Designing a nanobody against a bacterial SgcJ/EcaC family oxidoreductase

Target sequence: MDLDSSIESIVSTIENGWNEKKGEKYAEAFTEDAEFISITGKYLSGKNEITEWHNDIFEGVYSNTMLKVTVERTRQITDEIASVDSHFEFLQKGGTYFAPGWVLSHAVLKNTNEGWKILQLNNTVPYEPSR

Starting nanobody sequence: QVQLVESGGGLVQAGGSLRLSCAASESLSSLFWMGWFRQAPGPEREFVATIIIANGRTYYRNSVKGRFTISRDNAKNTVYLQMNNMKPEDTAVYYCAALKVDRSSKSDLALYWGQGTQVTVSS

In silico complex, binder last:
């Protein structure tokens, strides 16, 4: 699967996992040894920790939200490594923004036998004064 | 662990204004965000407004933009919701919420709620 098709599949996987509130489905977009840094600076190592972190927020603070991912930039670095920058928007049902309303997500992808998967994902809440 | 106490609810005529307050039991600097949600008769508690404590960035439900303003007073550990040009559809129980980084949870995130304050907008 080429990079662009894999990115579309990754986006669909994480949106569906989020919208179904299933951390296991969300984490299917990741490699087994993936690393994740949350907006609060928590380090998650491996698919299991990524799953458990997302299940916790789905039972709590994000339980009534939908995820919309918009890809901003894609860069293929090698045949095996790429990066993707995306906006993750968190919406309450009916399209209303939730706080933080969105994060900037930087993902490093690895080309695997199953297609490209997320090897590392870092989320940042951008600072923008008044705008 | 974090206690939140709302005040300022009541009855207001359409087009009128109310100001809600929410006092936190600890410094606002220990919190990631504070905000307001509301629950009308019906199935769900809906987002109204939030403020990110570290940078002051605010977020609003689209239907309240331009009418409601969230603000804070760090010295009083208090967040406010100024509600102007109120409409009957704003009638709800308004809940203060705070998100704290809490290492005891798997996500390091703990959400706290106040008890709620009734706001009623008459036509």
């Amino acid at each position: 699967m080429d990079l662009d098709s894999s990115i579309e599949s990754i986006v669909s996987t994480i949106e569906n996992g989020w919208n179904e509130k299933k951390g296991e489905k969300y984490a299917e977009a990741f490699t087994e040894d993936a690393e994740f840094i949350s907006i609060t600076g928590k380090y998650l190592s491996g698919k299991n920790e990524i799953t458990e972190w997302h299940n916790d927020i789905f039972e709590g603070v994000y339980s009534n939200t939908m995820l919309k991912v918009t890809v901003e930039r894609t860069r293929q670095i090698t045949d095996e490594i790429a990066s993707v920058d995306s906006h993750f928007e968190f919406l309450q049902k009916g399209g209303t923004y939730f706080a933080p309303g969105w994060v900037l997500s930087h993902a490093v992808l690895k080309n695997t036998n199953e297609g490209w998967k997320i090897l590392q994902l870092n989320n940042t809440v951008p600072y923008e004064p008044s705008r | 662990q974090v206690q939140l106490v709302e005040s300022g609810g009541g009855l207001v005529q359409a087009g009128g204004s109310l100001r809600l307050s929410c006092a936190a039991s600890e410094s606002l600097s220990s919190l990631f965000w504070m905000g307001w949600f509301r629950q009308a008769p019906g199935p769900e508690r809906e987002f109204v407004a939030t403020i990110i404590i570290a940078n002051g960035r605010t977020y609003y439900r689209n239907s309240v933009k331009g009418r409601f303003t969230i603000s804070r007073d760090n010295a009083k550990n208090t967040v406010y919701l100024q509600m102007n040009n109120m409409k009957p559809e704003d009638t709800a129980v308004y809940y203060c919420a705070a998100l704290k980084v809490d290492r005891s949870s798997k996500s390091d995130l703990a959400l706290y709620w106040g008890q709620g304050t009734q706001v009623t907008v008459s036509s």

The site centres on a target loop carrying Tyr97, Phe98, Ala99 and Pro100, with further contacts at Ile39, Thr40, Lys42, Asp56 and Val61. Residues are numbered sequentially along each chain, not by an antibody scheme. Every structure and outcome here is computed, not measured in an experiment. Each design adds mutations to the baseline, the best binder so far, and is compared with it.

Design 1. Binder Trp33 in CDR1 touches target Phe98 and hydrogen-bonds to the Ala99 backbone, while binder Leu99 in CDR3 touches target Val61. If we change tryptophan 33 to tyrosine and leucine 99 to tyrosine, is the complex more or less stable? Prediction: less stable, so the baseline stays. Tyr99 reaches target Phe98, but Tyr33 loses both that ring and the hydrogen bond, which may outweigh the gain.

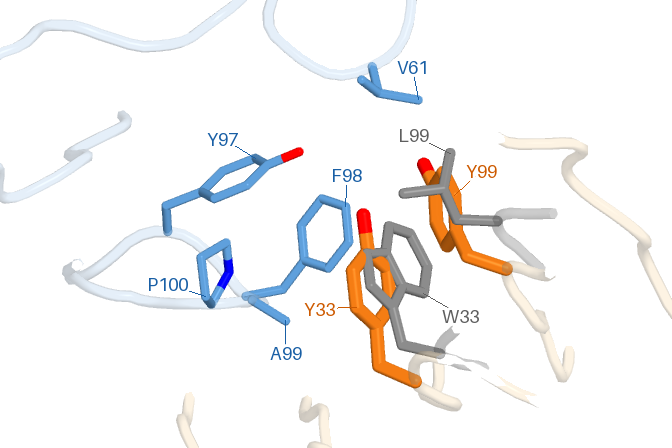
Tryptophan 33 to tyrosine and leucine 99 to tyrosine, with old side chains gray, new ones orange, and target residues including Val61, Phe98 and Ala99 blue. Each close-up shows one of several predicted models, with close polar atoms joined by dashes; a bond that most other predictions lack is treated as absent in the text.

Design 2. Binder Leu99 and Leu111 both rest against target Val61. Should we worry about changing leucine 99 to lysine and leucine 111 to lysine? Prediction: yes, binding is expected to be far worse. No reliable pose emerges, plausibly because charged side chains are costly to bury against a valine.

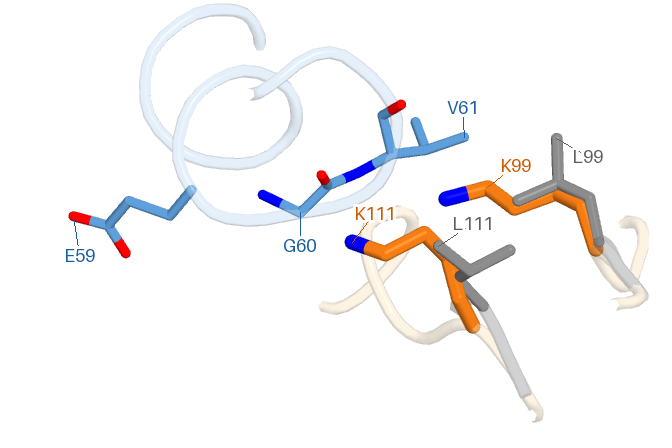
Leucines 99 and 111 to lysine, overlaid on the baseline pose near target Glu59, Gly60 and Val61.

Design 3. Binder Ile52 in CDR2 touches target Pro100, and binder Leu99 meets target Val61. What does changing isoleucine 52 to leucine and leucine 99 to tyrosine do to affinity? Prediction: it lowers it. Tyr99 again adds target Phe98. Leu52 shifts to target Ala99, which binder Thr50 loses, so the altered branching may disturb its neighbours.

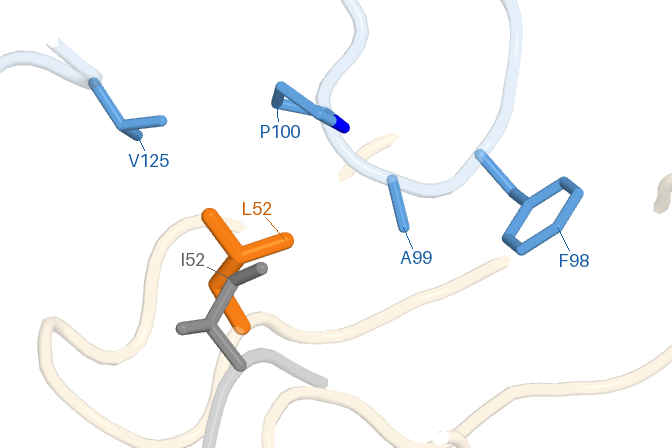
Isoleucine 52 to leucine near target Ala99, Pro100 and Val125.

Design 4. Binder Tyr59 in CDR2 covers target Ala99 through Gly101, and binder Asp108 in CDR3 forms a salt bridge with target Lys42. Does changing tyrosine 59 to glycine and aspartate 108 to glycine make the complex more or less stable? Prediction: less stable. Gly59 makes no lasting contact and Gly108 only grazes the target, so lost packing and charge pairing are likely causes.

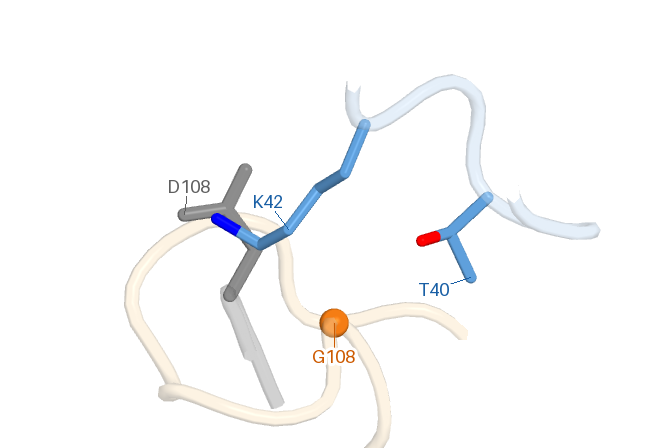
Aspartate 108 to glycine beside target Thr40 and Lys42.

Design 5. Binder Ser107 in CDR3 hydrogen-bonds to target Trp53 and Asp56, while binder Tyr59 still covers target Ala99 through Gly101. Do tyrosine 59 to valine and serine 107 to asparagine put binding at risk? Prediction: no, binding improves, and this becomes the baseline. Val59 touches target Tyr97 and Gly101. Asn107 keeps the backbone bond to target Trp53 and reaches Ile57. Binder Phe32, Phe47 and Thr50 gain contacts while some others lapse, suggesting that the interface settles into a better fit.

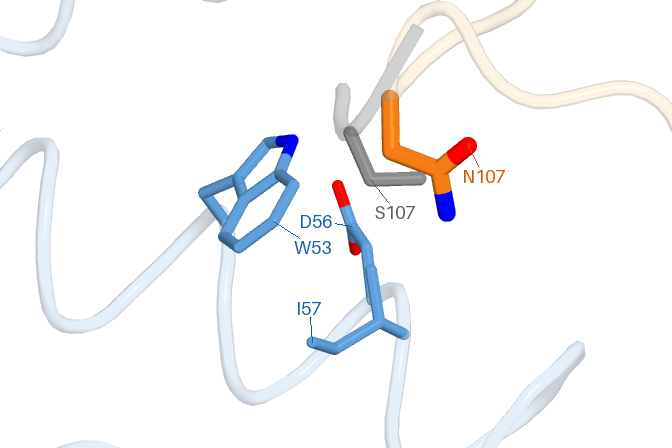
Serine 107 to asparagine beside target Trp53, Asp56 and Ile57.

Design 6. Binder Phe32 in CDR1 lies against target Ile39, Thr40 and Val125. Binder Asn55 in CDR2 bonds to the target Pro126 backbone and touches Tyr127. How do phenylalanine 32 to methionine and asparagine 55 to lysine affect affinity? Prediction: it falls sharply. The binder cannot be placed reliably, so contacts offer no explanation, though trading a rigid ring and a short amide for flexible chains could be costly.

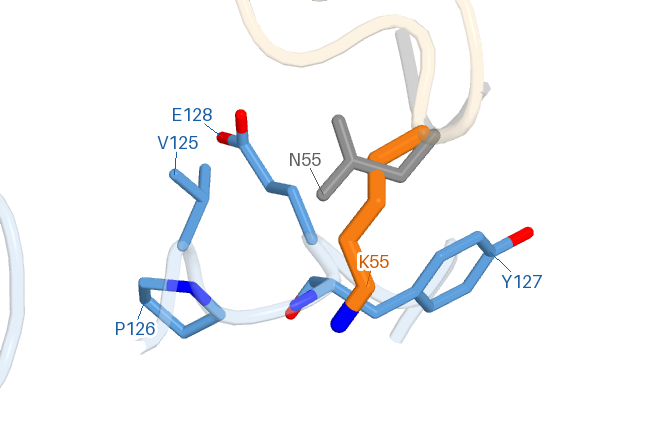
Asparagine 55 to lysine, overlaid on the baseline pose near target Pro126 and Tyr127.

Design 7. Binder Phe32 has those same partners, and binder Leu99 now only brushes target Val61. Is the complex more or less stable after changing phenylalanine 32 to tyrosine and leucine 99 to isoleucine? Prediction: much less stable. Ile99 remains marginal, Tyr32 loses target Val125, and binder Arg45 loses its backbone bond to target Gln92. The added hydroxyl may fit this largely nonpolar patch poorly.

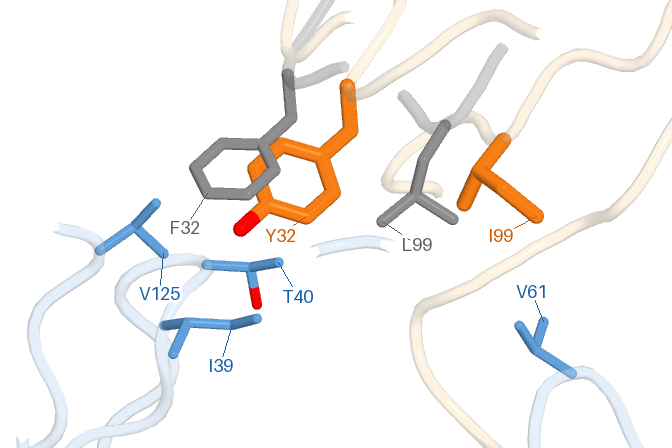
Phenylalanine 32 to tyrosine and leucine 99 to isoleucine near target Ile39, Thr40, Val61 and Val125.

Design 8. Binder Ala54 in CDR2 has no lasting target contact, while binder Asn107 meets target Trp53, Asp56 and Ile57. Should alanine 54 to glycine and asparagine 107 to glutamate concern us? Prediction: no, binding strengthens, and both mutations join the baseline. Glu107 keeps the same partners and Gly54 stays clear of the target. Binder Leu99 regains target Val61, while binder Lys106 loses a salt bridge to target Asp56. These contacts do not clearly explain the gain.

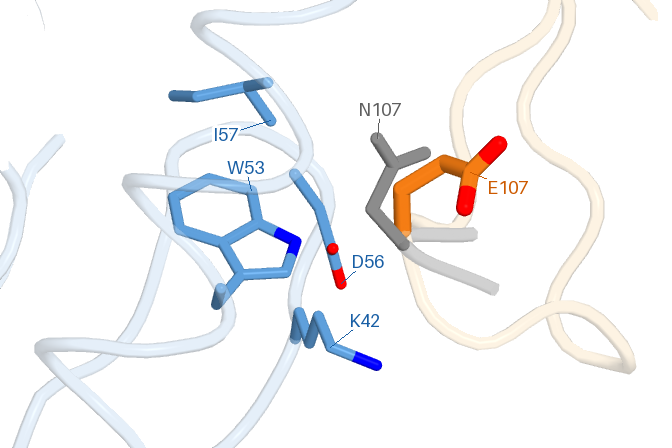
Asparagine 107 to glutamate near target Trp53, Asp56 and Ile57.

Design 9. Binder Phe32 spans target Ile39, Thr40 and Val125, and binder Asp108 touches target Lys42. What happens to affinity with phenylalanine 32 to glycine and aspartate 108 to glutamate? Prediction: it drops greatly. The pose is uncertain. Removing the ring probably leaves a gap, although the longer acid may contribute.

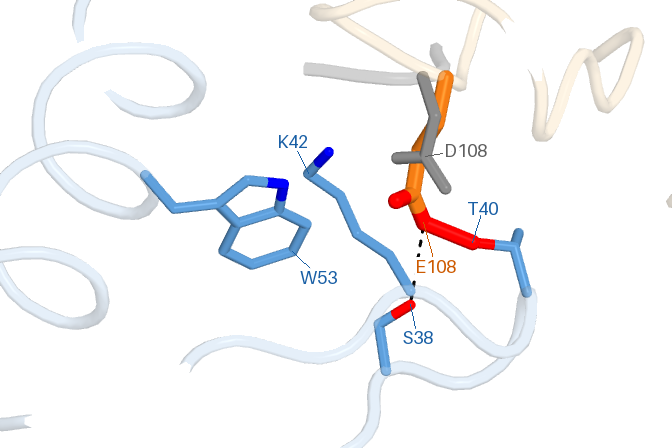
Aspartate 108 to glutamate near target Ser38, Thr40 and Lys42.

Design 10. Binder Arg57 in CDR2 hydrogen-bonds to the backbone of target Pro100 and Trp102, and binder Val59 touches target Tyr97. Do arginine 57 to methionine and valine 59 to isoleucine stabilize or destabilize the complex? Prediction: they strongly destabilize it. Ile59 adds target Trp102, but Met57 moves to target Pro126 and Pro129. Its side chain cannot donate arginine's hydrogen bonds, a likely source of the loss.

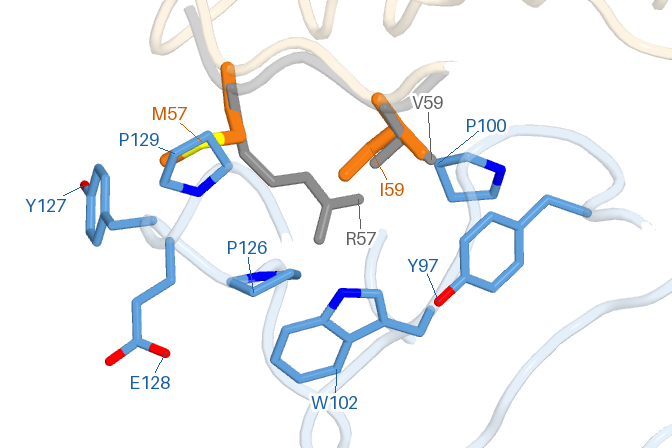
Arginine 57 to methionine and valine 59 to isoleucine near target Tyr97, Pro100, Trp102 and Pro126.

Design 11. Binder Phe32 sits on the target's Ile39 patch, and binder Glu107 meets target Trp53, Asp56 and Ile57. Could phenylalanine 32 to tryptophan and glutamate 107 to tyrosine harm binding? Prediction: yes, severely. With no dependable pose to inspect, crowding by the larger side chains is only a guess.

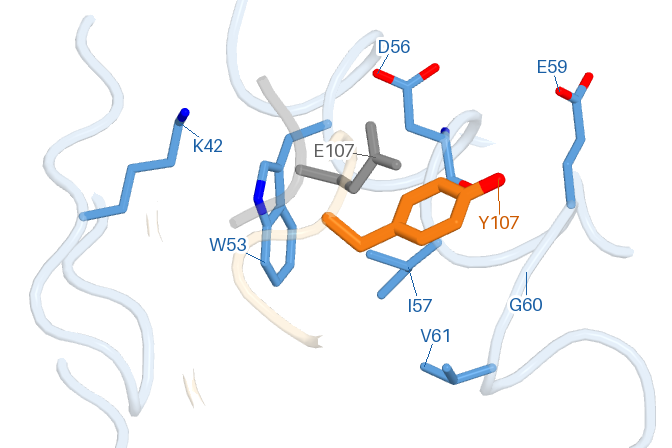
Glutamate 107 to tyrosine near target Trp53, Asp56, Ile57 and Val61.

Design 12. Binder Val59 touches target Tyr97, and binder Arg103 in CDR3 bonds to the target Thr40 backbone. What do valine 59 to tyrosine and arginine 103 to glycine do to affinity? Prediction: they lower it greatly. The restored Tyr59 spreads over the target loop and bonds to its Pro100 backbone, but Gly103 loses hold, and binder Arg45 and Phe47 lose their bonds to target Gln92. A local gain seems to come at the expense of anchors elsewhere.

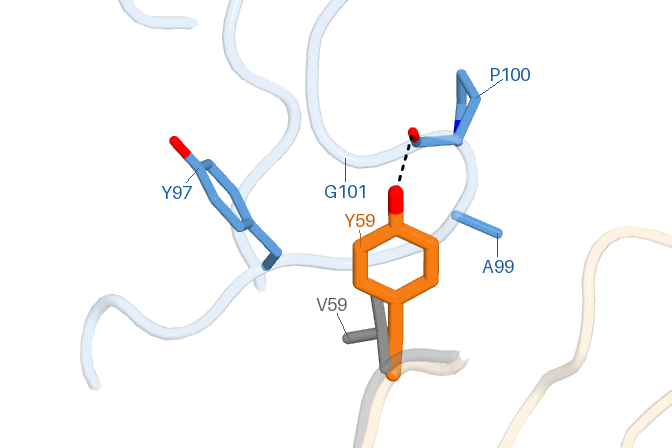
Valine 59 to tyrosine near target Tyr97, Ala99, Pro100 and Gly101, with the old binder overlaid on the new pose.

Design 13. Binder Ile52 now touches target Val125, and binder Leu109 in CDR3 touches target Thr40 and Val61. With isoleucine 52 to valine and leucine 109 to glutamate, is the complex more or less stable? Prediction: more stable, making this the baseline. Val52 keeps its partner, and binder Glu109 and Arg103 both gain hydrogen bonds to target Thr40. Pairing that hydroxyl may outweigh bonds lost at binder Arg61 and Glu107, as well as Arg103 approaching the like-charged target Lys42.

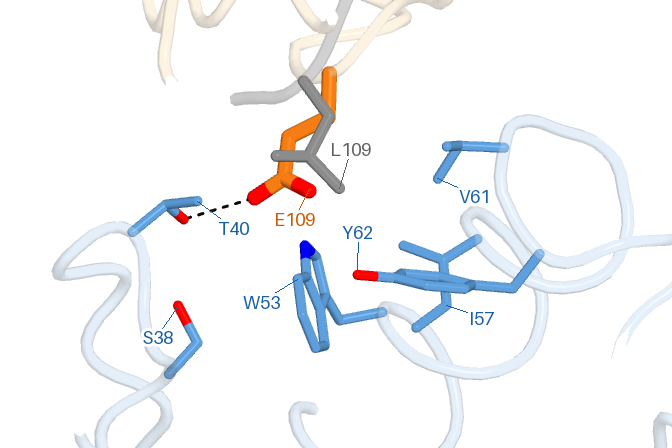
Leucine 109 to glutamate near target Ser38, Thr40 and Val61.

Design 14. Binder Phe32 still contacts target Ile39, Thr40 and Val125, and binder Arg57 bonds to target Pro100 and Trp102. Should we be wary of phenylalanine 32 to tyrosine and arginine 57 to tyrosine? Prediction: yes, binding is far weaker. Tyr32 bonds to the target Ile39 backbone but again loses Val125. Tyr57 bonds to target Trp102 but gives up Pro100 and Glu128. The new hydrogen bonds apparently cannot replace the earlier fit.

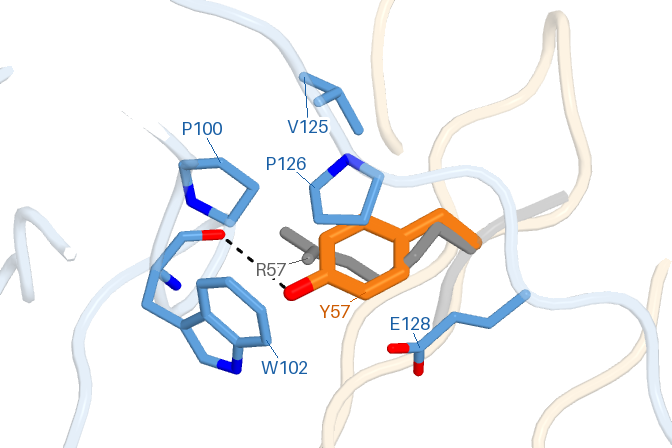
Arginine 57 to tyrosine near target Pro100, Trp102 and Glu128.

Design 15. Binder Trp33 lies on target Ala99 and Pro100, and binder Arg103 bonds to target Thr40 beside Lys42. How does affinity respond to tryptophan 33 to leucine and arginine 103 to tryptophan? Prediction: it falls steeply. No trustworthy pose results. Losing a broad ring at 33 and arginine's bonds at 103 probably costs more than relieving charge repulsion saves.

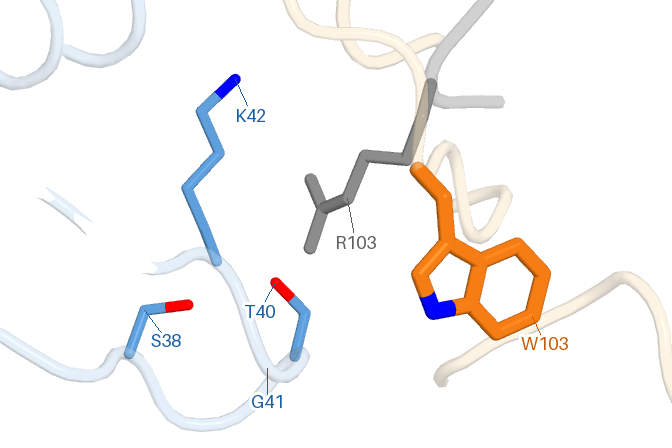
Arginine 103 to tryptophan, overlaid on the baseline pose near target Thr40 and Lys42.

Design 16. Binder Phe32 bridges target Ile39, Thr40 and Val125, and binder Leu99 touches target Val61. Do phenylalanine 32 to valine and leucine 99 to tyrosine leave the complex more or less stable? Prediction: far less stable. Val32 retains only target Thr40, Tyr99 leaves target Val61, and the binder's backbone bonds to target Gln92 disappear. Valine is probably too short to span the patch.

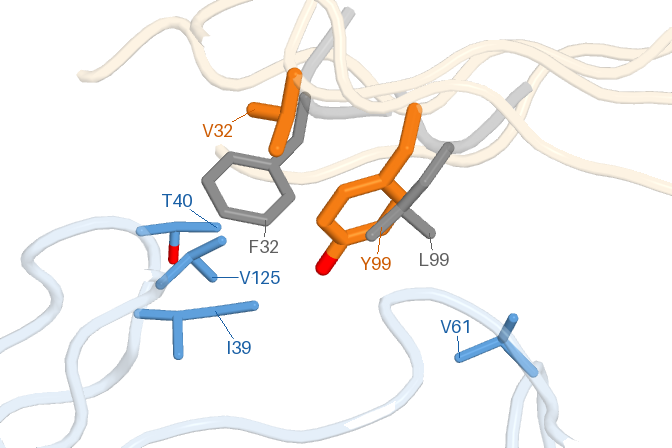
Phenylalanine 32 to valine and leucine 99 to tyrosine near target Ile39, Thr40, Val61 and Val125.

The best overall is design 13, predicted to bind far better than the starting nanobody. It carries isoleucine 52 to valine, alanine 54 to glycine, tyrosine 59 to valine, serine 107 to glutamate and leucine 109 to glutamate.

Final sequence: QVQLVESGGGLVQAGGSLRLSCAASESLSSLFWMGWFRQAPGPEREFVATIVIGNGRTVYRNSVKGRFTISRDNAKNTVYLQMNNMKPEDTAVYYCAALKVDRSSKEDEALYWGQGTQVTVSS

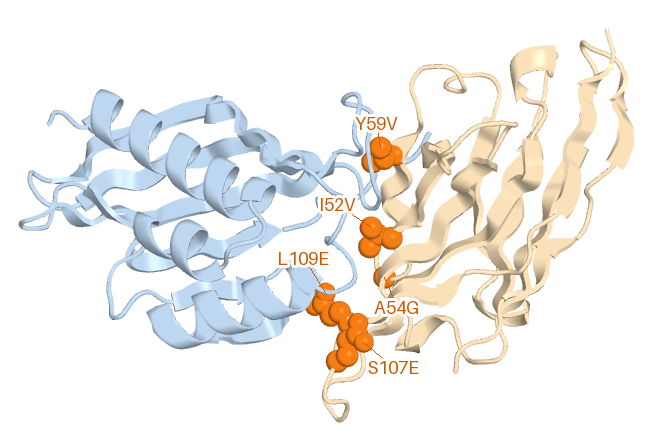
The final complex, with the target pale blue, the binder pale orange, and side chains that differ from the start as orange spheres.

What does this target want from a binder? The mutations come in pairs, so each position's role is an inference. The predictions favor aromatic side chains on its nonpolar loop surfaces: binder Phe32 across target Ile39, Thr40 and Val125, and binder Trp33, Phe37 and Phe47 along target Tyr97 through Pro100. They also favor compact valines at binder positions 52 and 59, and leucines at 99 and 111 against target Val61.

Around that core, the predictions favor well-placed polar partners: binder Arg57 for the backbone of target Pro100 and Trp102, binder Arg103 and Glu109 for target Thr40, binder Asp108 for target Lys42, and the binder's framework backbone for target Gln92. Binder Gly54 and Glu107 help as a pair, for no clear reason. The predictions argue against replacing binder Phe32, Trp33 or Leu99, putting lysines against target Val61, or giving up the arginines at binder positions 57 and 103.